Antibody substitutions against the CARD8 CARD domain

The target is the CARD domain of Pongo abelii caspase recruitment domain-containing protein 8: PAFSGAAFVKENHRQLQARMGDLKGVLDDLQDNEVLTENEKELVEQAKTRQSKNDTLLTMVEKKGDRALELLFRSISERDPYLVSYLRQQS

The starting antibody Fv, numbered sequentially along each chain, is: VH: QITLKESGPTLVKPTQTLTLTCTFSGFSFSTAYIKMSWIRQPPGKALEWLASIRRSDTKYNNPSLKSRLTVTKDTSKNQVVLTMTNMDPVDTATYYCARIDINTEVIAITAIWGQGTLVTVSS VL: DIQMTQSPSSLSTSVGDRVTITCRASQDIIFFLAWYQQKPGKAPKLLIYAADNLESGVASRFSGSGSGTDFTFTISSLQPEDVATYFCQQDLNPLWTFGQGTKLEIK

The predicted pose of the binder on its target:
């Protein structure tokens, strides 16, 4: 059975919230994949702290379903492969 | 049935500009999850990715070649076009277009390749 | 750039034998590794994606394993039609890089 990036993102929400850094690349990827609109990207950027930006993004994408979460997982993996590897080892 | 076909010149002189067209059928460039890509393979050597383009017109170029490469699309004709300037004999290769679909329920990428076209660069 | 190194560069073995090919990435690519088969004059054919997932329509004798930097491709019982060049490809980032290939022959 194949690994599920959607499940990974959901299971690691709190750790991703705490640890994800600059979201510029991730937001651009999600906009390019039409997961996020420009307005939704702005909503994430409007959050005041890094952790609240991360939480806003994760919550928003989770509501969009598993396909959106797979695209988020791929973007996080490309942009921060060490974070993904670290979290995979924790579980 | 999805098909991709590369077309363009098979012989180019050094310093000339190569223009290759990929014509595809069996899908439309209607979703963001599809990238159209160009990859080349010199005879007996490894494949080398050149450029990609999305429906949104977002473009990606191999940085070692980026000043030489232009990728464009015409979605009404189901075409993607590669232009590569200042050709040199080391650029002799089979040039492939490929359809990359990154929208899966798993972390998979599926790729469908054209048959390729050999471009020889010689004086 | 992520460098992909395959081993061996060529392999000659008998029908029915188990074949093992390895691929090493110069940095951690998680499991973003594909294996391709290429016959002379033909485009590459995807066999394995995400390190260990068999592409639809590909025979079950083909398999892959590994994560991080070290990956293995296996043919459990070599068939005559498997004569080809096999290569790996990382797809962690847009700058795709490919292994040099392993030429597989039947002796």
């Amino acid at each position: 059975p194949a690994f599920s990036g959607a499940a990974f993102v959901k299971e690691n929400h709190r750790q991703l919230q705490a640890r994800m850094g600059d979201l510029k690349g991730v937001l651009d990827d999600l906009q390019d994949n039409e997961v996020l609109t420009e307005n939704e990207k702005e909503l994430v950027e409007q959050a005041k702290t890094r952790q609240s930006k991360n939480d806003t993004l994760l919550t928003m994408v989770e509501k969009k379903g598993d396909r959106a979460l797979e695209l988020l997982f791929r973007s996080i993996s490309e942009r921060d492969p060490y974070l993904v590897s670290y979290l995979r080892q924790q579980s | 049935q999805i098909t991709l076909k590369e077309s363009g010149p098979t012989l180019v002189k050094p310093t000339q500009t190569l223009t290759l067209t990929c014509t595809f059928s069996g899908f439309s460039f209607s979703t963001a999850y599809i990238k159209m890509s160009w990859i080349r393979q010199p005879p007996g050597k490894a494949l080398e990715w050149l450029a990609s383009i999305r429906r949104s017109d977002t473009k990606y170029n191999n940085p070692s070649l980026k000043s030489r490469l232009t990728v464009t699309k015409d979605t009404s004709k189901n075409q993607v076009v590669l232009t590569m300037t200042n050709m040199d004999p080391v650029d002799t290769a089979t040039y492939y277009c490929a359809r990359i679909d990154i929208n899966t329920e798993v972390i998979a990428i599926t790729a469908i390749w054209g048959q390729g076209t050999l471009v020889t660069v010689s004086s | 750039d992520i460098q992909m190194t395959q081993s061996p560069s060529s392999l000659s073995t008998s029908v029915g034998d188990r074949v093992t090919i390895t691929c090493r990435a110069s940095q951690d690519i998680i499991f973003f590794l594909a294996w391709y088969q290429q016959k002379p004059g033909k485009a590459p054919k995807l066999l394995i994606y995400a390190a260990d997932n068999l592409e639809s329509g590909v025979a079950s004798r083909f398999s892959g394993s590994g994560s991080g930097t070290d990956f293995t491709f296996t043919i459990s019982s070599l068939q005559p039609e498997d004569v080809a060049t096999y290569f790996c490809q990382q797809d962690l980032n847009p700058l795709w890089t490919f292994g040099q290939g392993t030429k597989l022959e039947i002796k």

All structures and binding changes here are computed predictions, not laboratory measurements.

Q: Would lysine in place of VH Arg54, with phenylalanine, threonine and proline in place of VL Leu92, Asn93 and Leu95, leave the antibody binding any differently?

A: Yes, it is predicted to bind more strongly. The pose shifts. In CDR-H2, VH Lys54 trades a hydrogen bond to target Asn33 for salt bridges with Asp29 and Glu78, despite the nearby positive Arg79. In CDR-L3, VL Phe92 keeps target Ser77 and Pro81 and also reaches Val84, while VL residue 93 moves from target Glu78 to Pro81. VL residue 95 makes no lasting contact either way. No substitution can be credited alone, and all four enter the template, the best design so far.

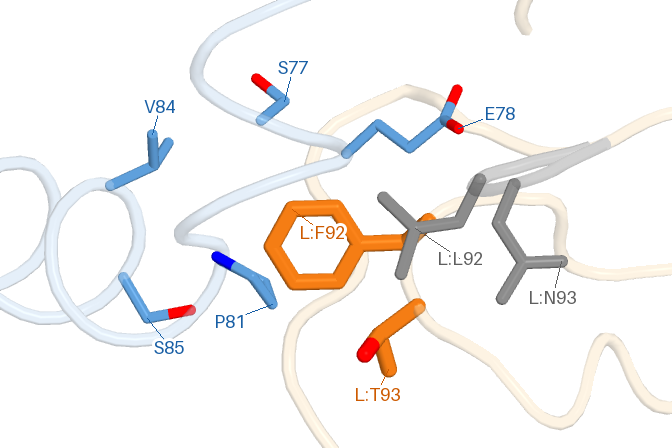
Phenylalanine and threonine in place of VL Leu92 and Asn93 (old gray, new orange), with target Ser77, Glu78, Pro81 and Val84 (blue). The close-ups each come from a single predicted structure, whose polar contacts are dashed; a bond that most other predictions lack is treated as absent in the text.

Q: Should I expect glutamate in place of VH Thr58 to leave binding intact, or change it?

A: Expect it to stay intact. A hydrogen bond to target Arg79 becomes a salt bridge, but the carboxylate also sits near target Asp29, so attraction and repulsion may cancel. The template stands.

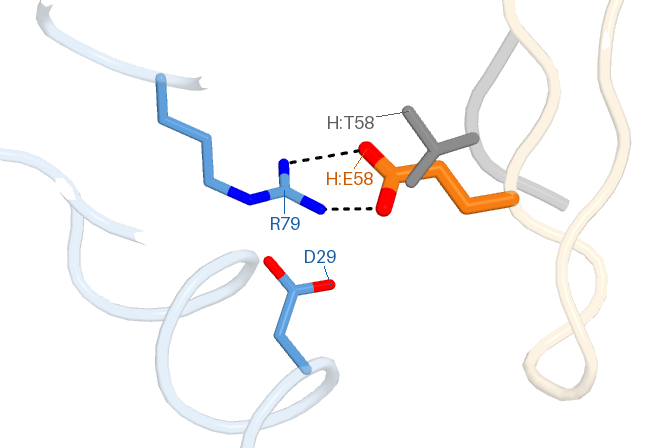
Glutamate in place of VH Thr58, with target Asp29 and Arg79.

Q: In your opinion, does arginine in place of VH Glu105 push affinity up or down?

A: Neither direction, the prediction suggests. Both side chains only graze target Arg67, so charge at this CDR-H3 position seems to matter little. The template keeps glutamate.

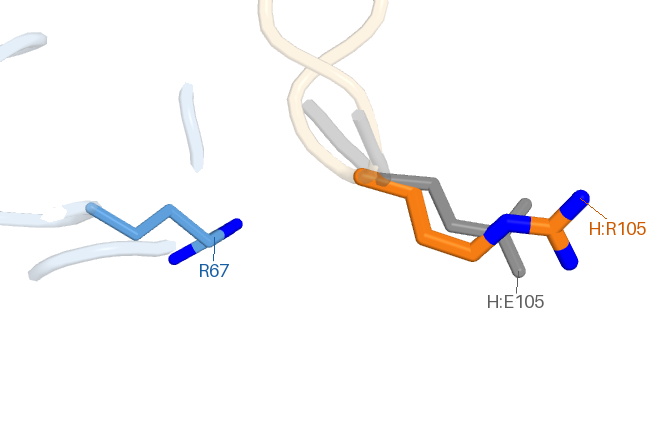
Arginine in place of VH Glu105, with target Arg67.

Q: Is there any binding benefit from valine in place of VL Ile30?

A: Yes, a predicted benefit. This CDR-L1 residue retains target Phe3 and Arg88 and adds Phe73, perhaps because a shorter branched side chain lets the loop settle against both rings. Elsewhere, VH Arg55 regains a salt bridge to target Glu34 that the first mutant lost. Valine joins the template.

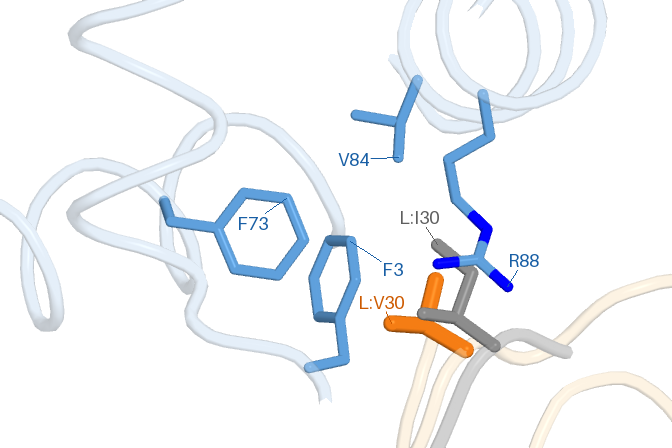
Valine in place of VL Ile30, with target Phe3, Phe73 and Arg88.

Q: How does phenylalanine in place of VH Ile107 look for binding?

A: Probably poor; predicted binding seems to deteriorate. The ring keeps target Arg67 but exchanges Leu71 for Asp66 and Glu70. Leaving a hydrophobic partner for acidic ones may suit a nonpolar ring badly. The mutant is set aside.

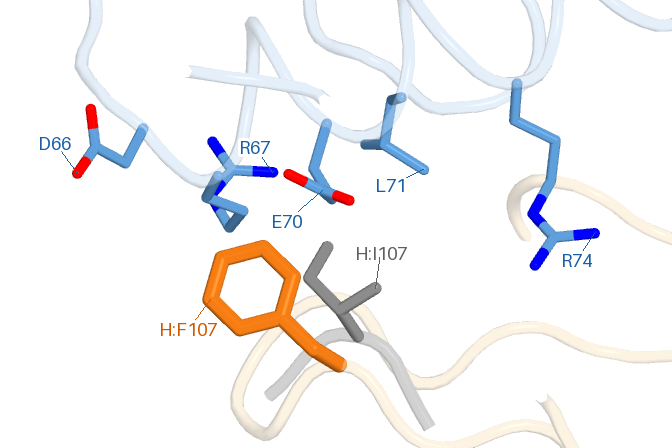
Phenylalanine in place of VH Ile107, with target Asp66, Arg67, Glu70 and Leu71.

Q: If the mutant with aspartate in place of VH Ile109 were made, would it lose grip on the target?

A: Probably yes, its modelled grip would loosen. A glancing contact with target Arg74 becomes a salt bridge, but VH Arg55 loses target Glu34 and VL Phe31 loses target Phe73. The new bridge may not repay those losses and the cost of stripping water from a charge. Isoleucine stays.

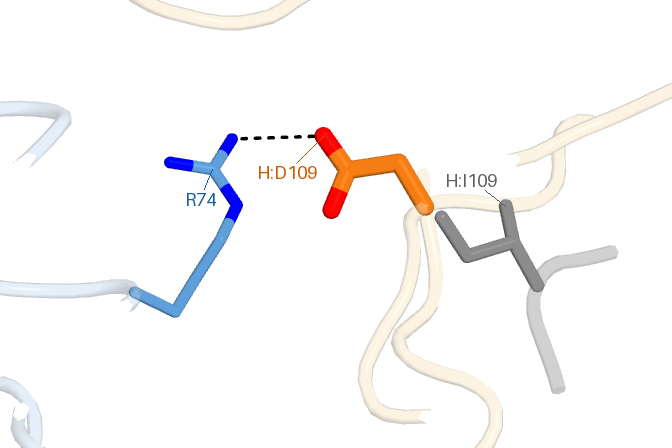
Aspartate in place of VH Ile109, with target Arg74 and the old binder overlaid on the new pose.

Q: Would methionine in place of VL Thr93 make the antibody bind any differently from the template?

A: Yes, more weakly, by prediction. Methionine lies against target Pro81 and adds Tyr82, but lacks the hydroxyl with which threonine can bond to the backbone of target Glu78. That bond appears to outweigh extra packing, and threonine stays.

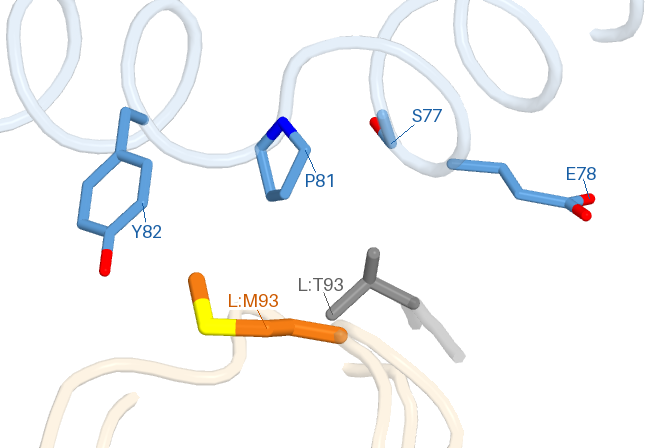
Methionine in place of VL Thr93, with target Glu78, Pro81 and Tyr82.

Q: Should I expect valine in place of VL Phe92 to preserve binding, or change it?

A: Expect a change for the worse. Valine touches target Ser77 but loses Pro81 and Val84, apparently being too short to cover this nonpolar patch. The template is unchanged.

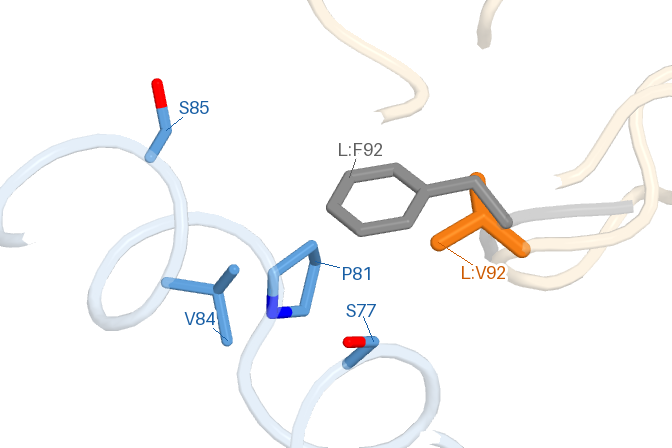
Valine in place of VL Phe92, with target Ser77, Pro81 and Val84.

Q: Would you say tyrosine in place of VL Phe92 pushes affinity up or down?

A: Predicted affinity goes far down. The mutant has no reliable modelled pose, so contacts cannot explain the result. Possibly the added hydroxyl finds neither room nor a partner where phenylalanine meets target Pro81 and Val84. Phenylalanine stays.

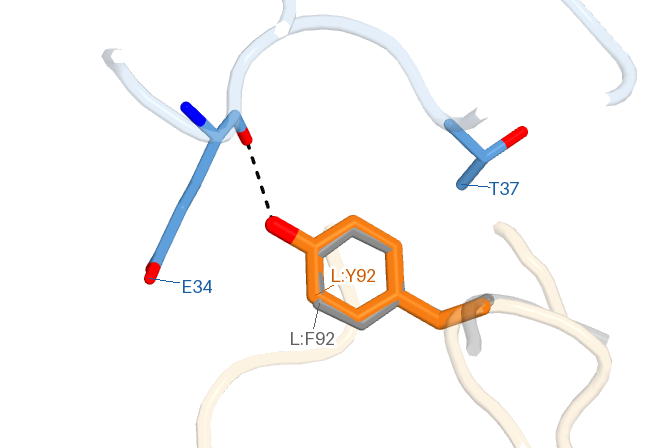
Tyrosine in place of VL Phe92, with target Glu34 and Thr37 and the old binder overlaid on the new pose.

Q: Any binding benefit from tyrosine in place of VH Thr104?

A: No predicted benefit, and no harm. Tyrosine keeps target Leu71 and swaps Asn33 for Val35, while CDR-H2 loses bonds to target Asp32 and Glu34. Gains and losses may balance, and the template keeps threonine.

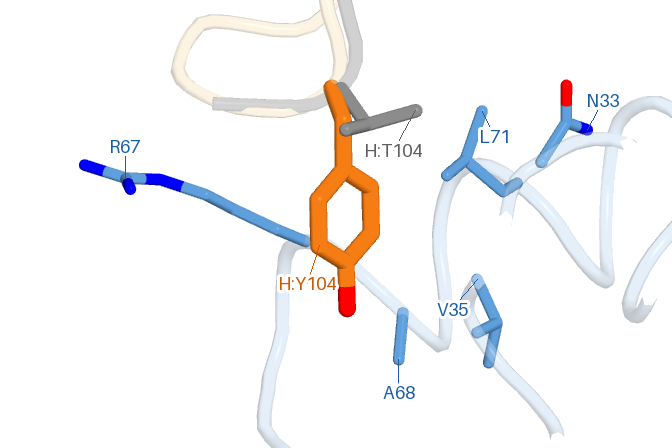
Tyrosine in place of VH Thr104, with target Asn33, Val35 and Leu71.

Q: How does binding look with serine in place of VH Ala32, plus glycine, isoleucine and leucine in place of VL Val30, Phe31 and Phe92?

A: Poor; predicted binding deteriorates. The pose shifts. VL Gly30, lacking a side chain, gives up target Phe3, Phe73 and Arg88. VL Ile31 trades target Phe73 for Glu70, and VL Leu92 leaves target Pro81 and Val84 for Phe73 and Arg74. VH residue 32 has no stable contact in either form. Reduced hydrophobic packing is a plausible cause, though no substitution is isolated. None is kept.

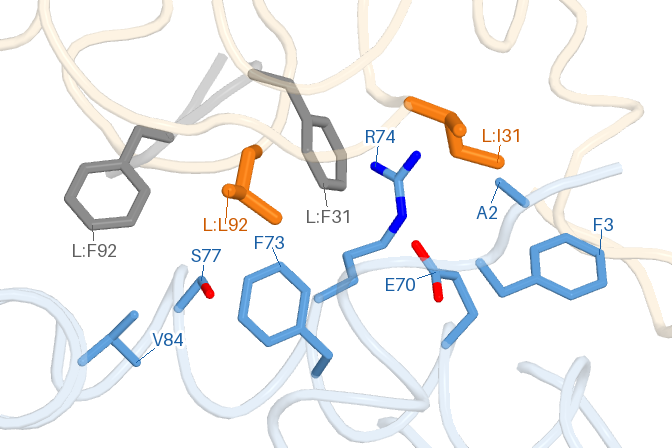
Leucine and isoleucine in place of VL Phe92 and Phe31, with target Phe3, Glu70, Phe73, Arg74 and Ser77.

Q: With tryptophan in place of VH Glu105, would the antibody lose grip?

A: Yes, its predicted grip would loosen. In the current template, this residue's backbone hydrogen-bonds to target Arg67, which tryptophan merely brushes. VH Ser56 also loses its hydrogen bonds to target Asp32. Since arginine is tolerated in an earlier template, the bulky ring is a likelier cause than the lost negative charge. Glutamate stays.

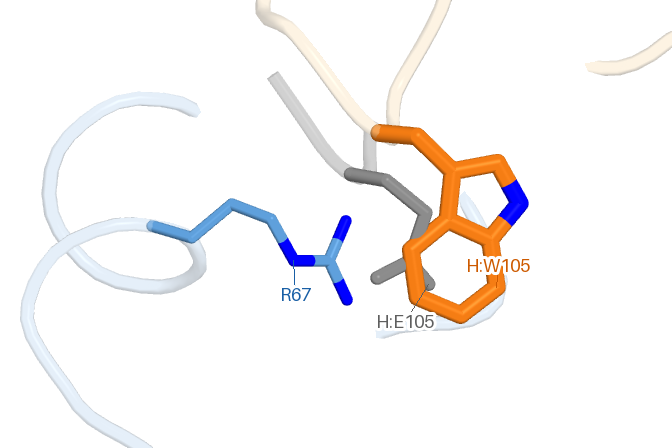
Tryptophan in place of VH Glu105, with target Arg67.

Q: Would tyrosine in place of VL Phe31 leave the antibody binding any differently?

A: Yes, more strongly, as modelled. The ring still rests on target Phe3 and Phe73, and now also contacts and hydrogen-bonds to Glu70. The hydroxyl seems to find an acceptor at no cost to aromatic packing. This mutant becomes the template.

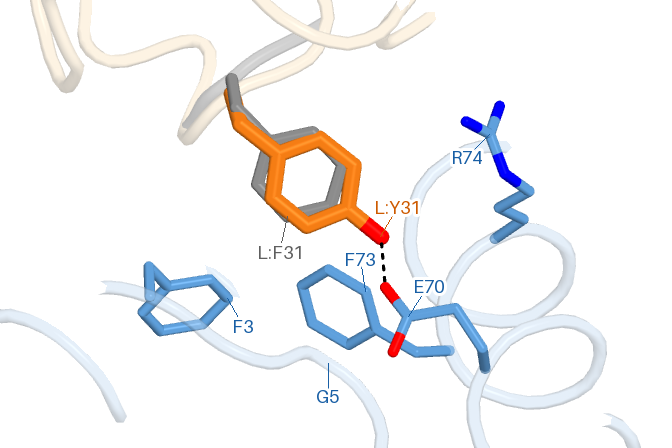
Tyrosine in place of VL Phe31, with target Phe3, Glu70 and Phe73.

Q: Should I expect arginine in place of VH Lys54, with isoleucine in place of both VL Val30 and Tyr31 and leucine in place of VL Phe92, to leave binding intact or change it?

A: Predicted binding changes for the worse. VH Arg54 bridges to target Glu78 but not Asp29. VL Ile31 retains only target Phe3, and VL Leu92 only target Ser77, while VL Ile30 keeps valine's partners. The losses plausibly add up, but their shares are unknown. The template stands.

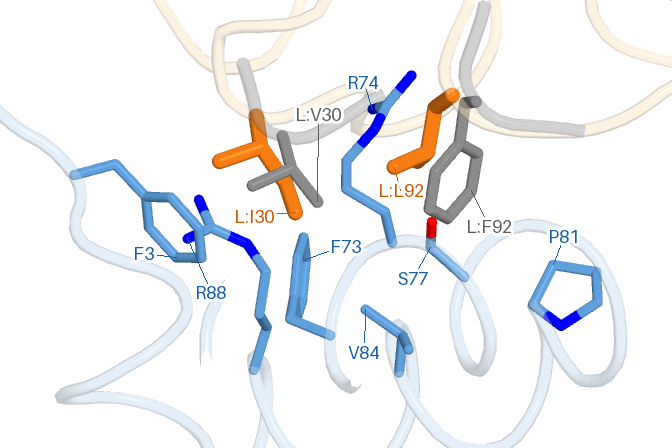
Isoleucine and leucine in place of VL Val30 and Phe92, with target Phe3, Phe73, Ser77, Pro81 and Val84.

Q: In your view, does leucine in place of VH Ile107 push affinity up or down?

A: Slightly up, in the prediction. Isoleucine touches only target Arg67 in this template, whereas leucine also reaches Glu70 and Leu71. Branching farther from the backbone may fit this helix better, although VH Ile102 loses target Leu71. Leucine is kept.

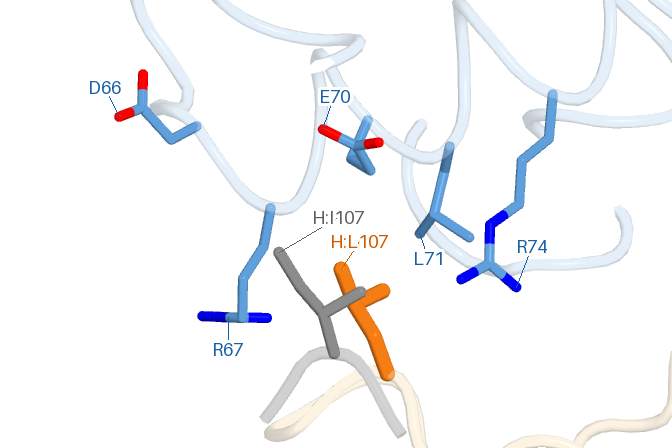
Leucine in place of VH Ile107, with target Arg67, Glu70 and Leu71.

The best design carries VH Lys54 and Leu107 with VL Val30, Tyr31, Phe92, Thr93 and Pro95. It has a confidently modelled interface and is predicted to bind far better than the start: VH: QITLKESGPTLVKPTQTLTLTCTFSGFSFSTAYIKMSWIRQPPGKALEWLASIKRSDTKYNNPSLKSRLTVTKDTSKNQVVLTMTNMDPVDTATYYCARIDINTEVLAITAIWGQGTLVTVSS VL: DIQMTQSPSSLSTSVGDRVTITCRASQDIVYFLAWYQQKPGKAPKLLIYAADNLESGVASRFSGSGSGTDFTFTISSLQPEDVATYFCQQDFTPPWTFGQGTKLEIK

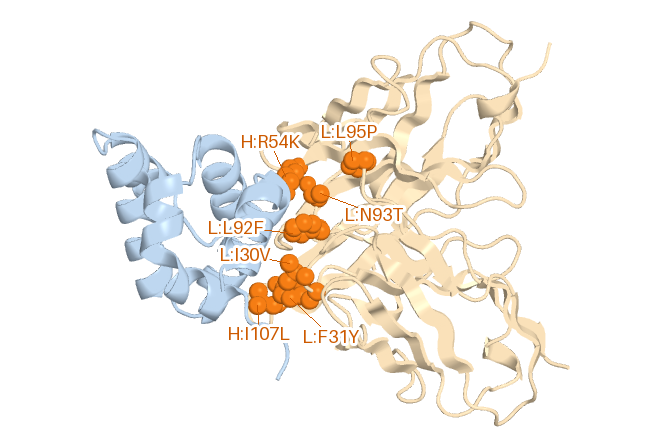
The final complex, with the target pale blue, the binder pale orange and side chains that differ from the start as orange spheres.

The predictions favor closely fitted hydrophobic side chains, with polar groups where partners await. On VL, that means compact valine at 30 and tyrosine at 31 against target Phe3 and Phe73, with the hydroxyl reaching Glu70. It also means phenylalanine at VL 92 across target Ser77, Pro81 and Val84, and threonine at VL 93 bonding to the target's Glu78 backbone. On VH, they favor leucine at 107 beside target Leu71, and lysine at 54 between target Asp29 and Glu78, though lysine is assessed only alongside other substitutions.

They disfavor valine and especially tyrosine at VL 92, methionine at VL 93, tryptophan at VH 105 and probably phenylalanine at VH 107. A new salt bridge is not enough by itself: acidic residues at VH 58 and 109 each form one without improving predicted binding.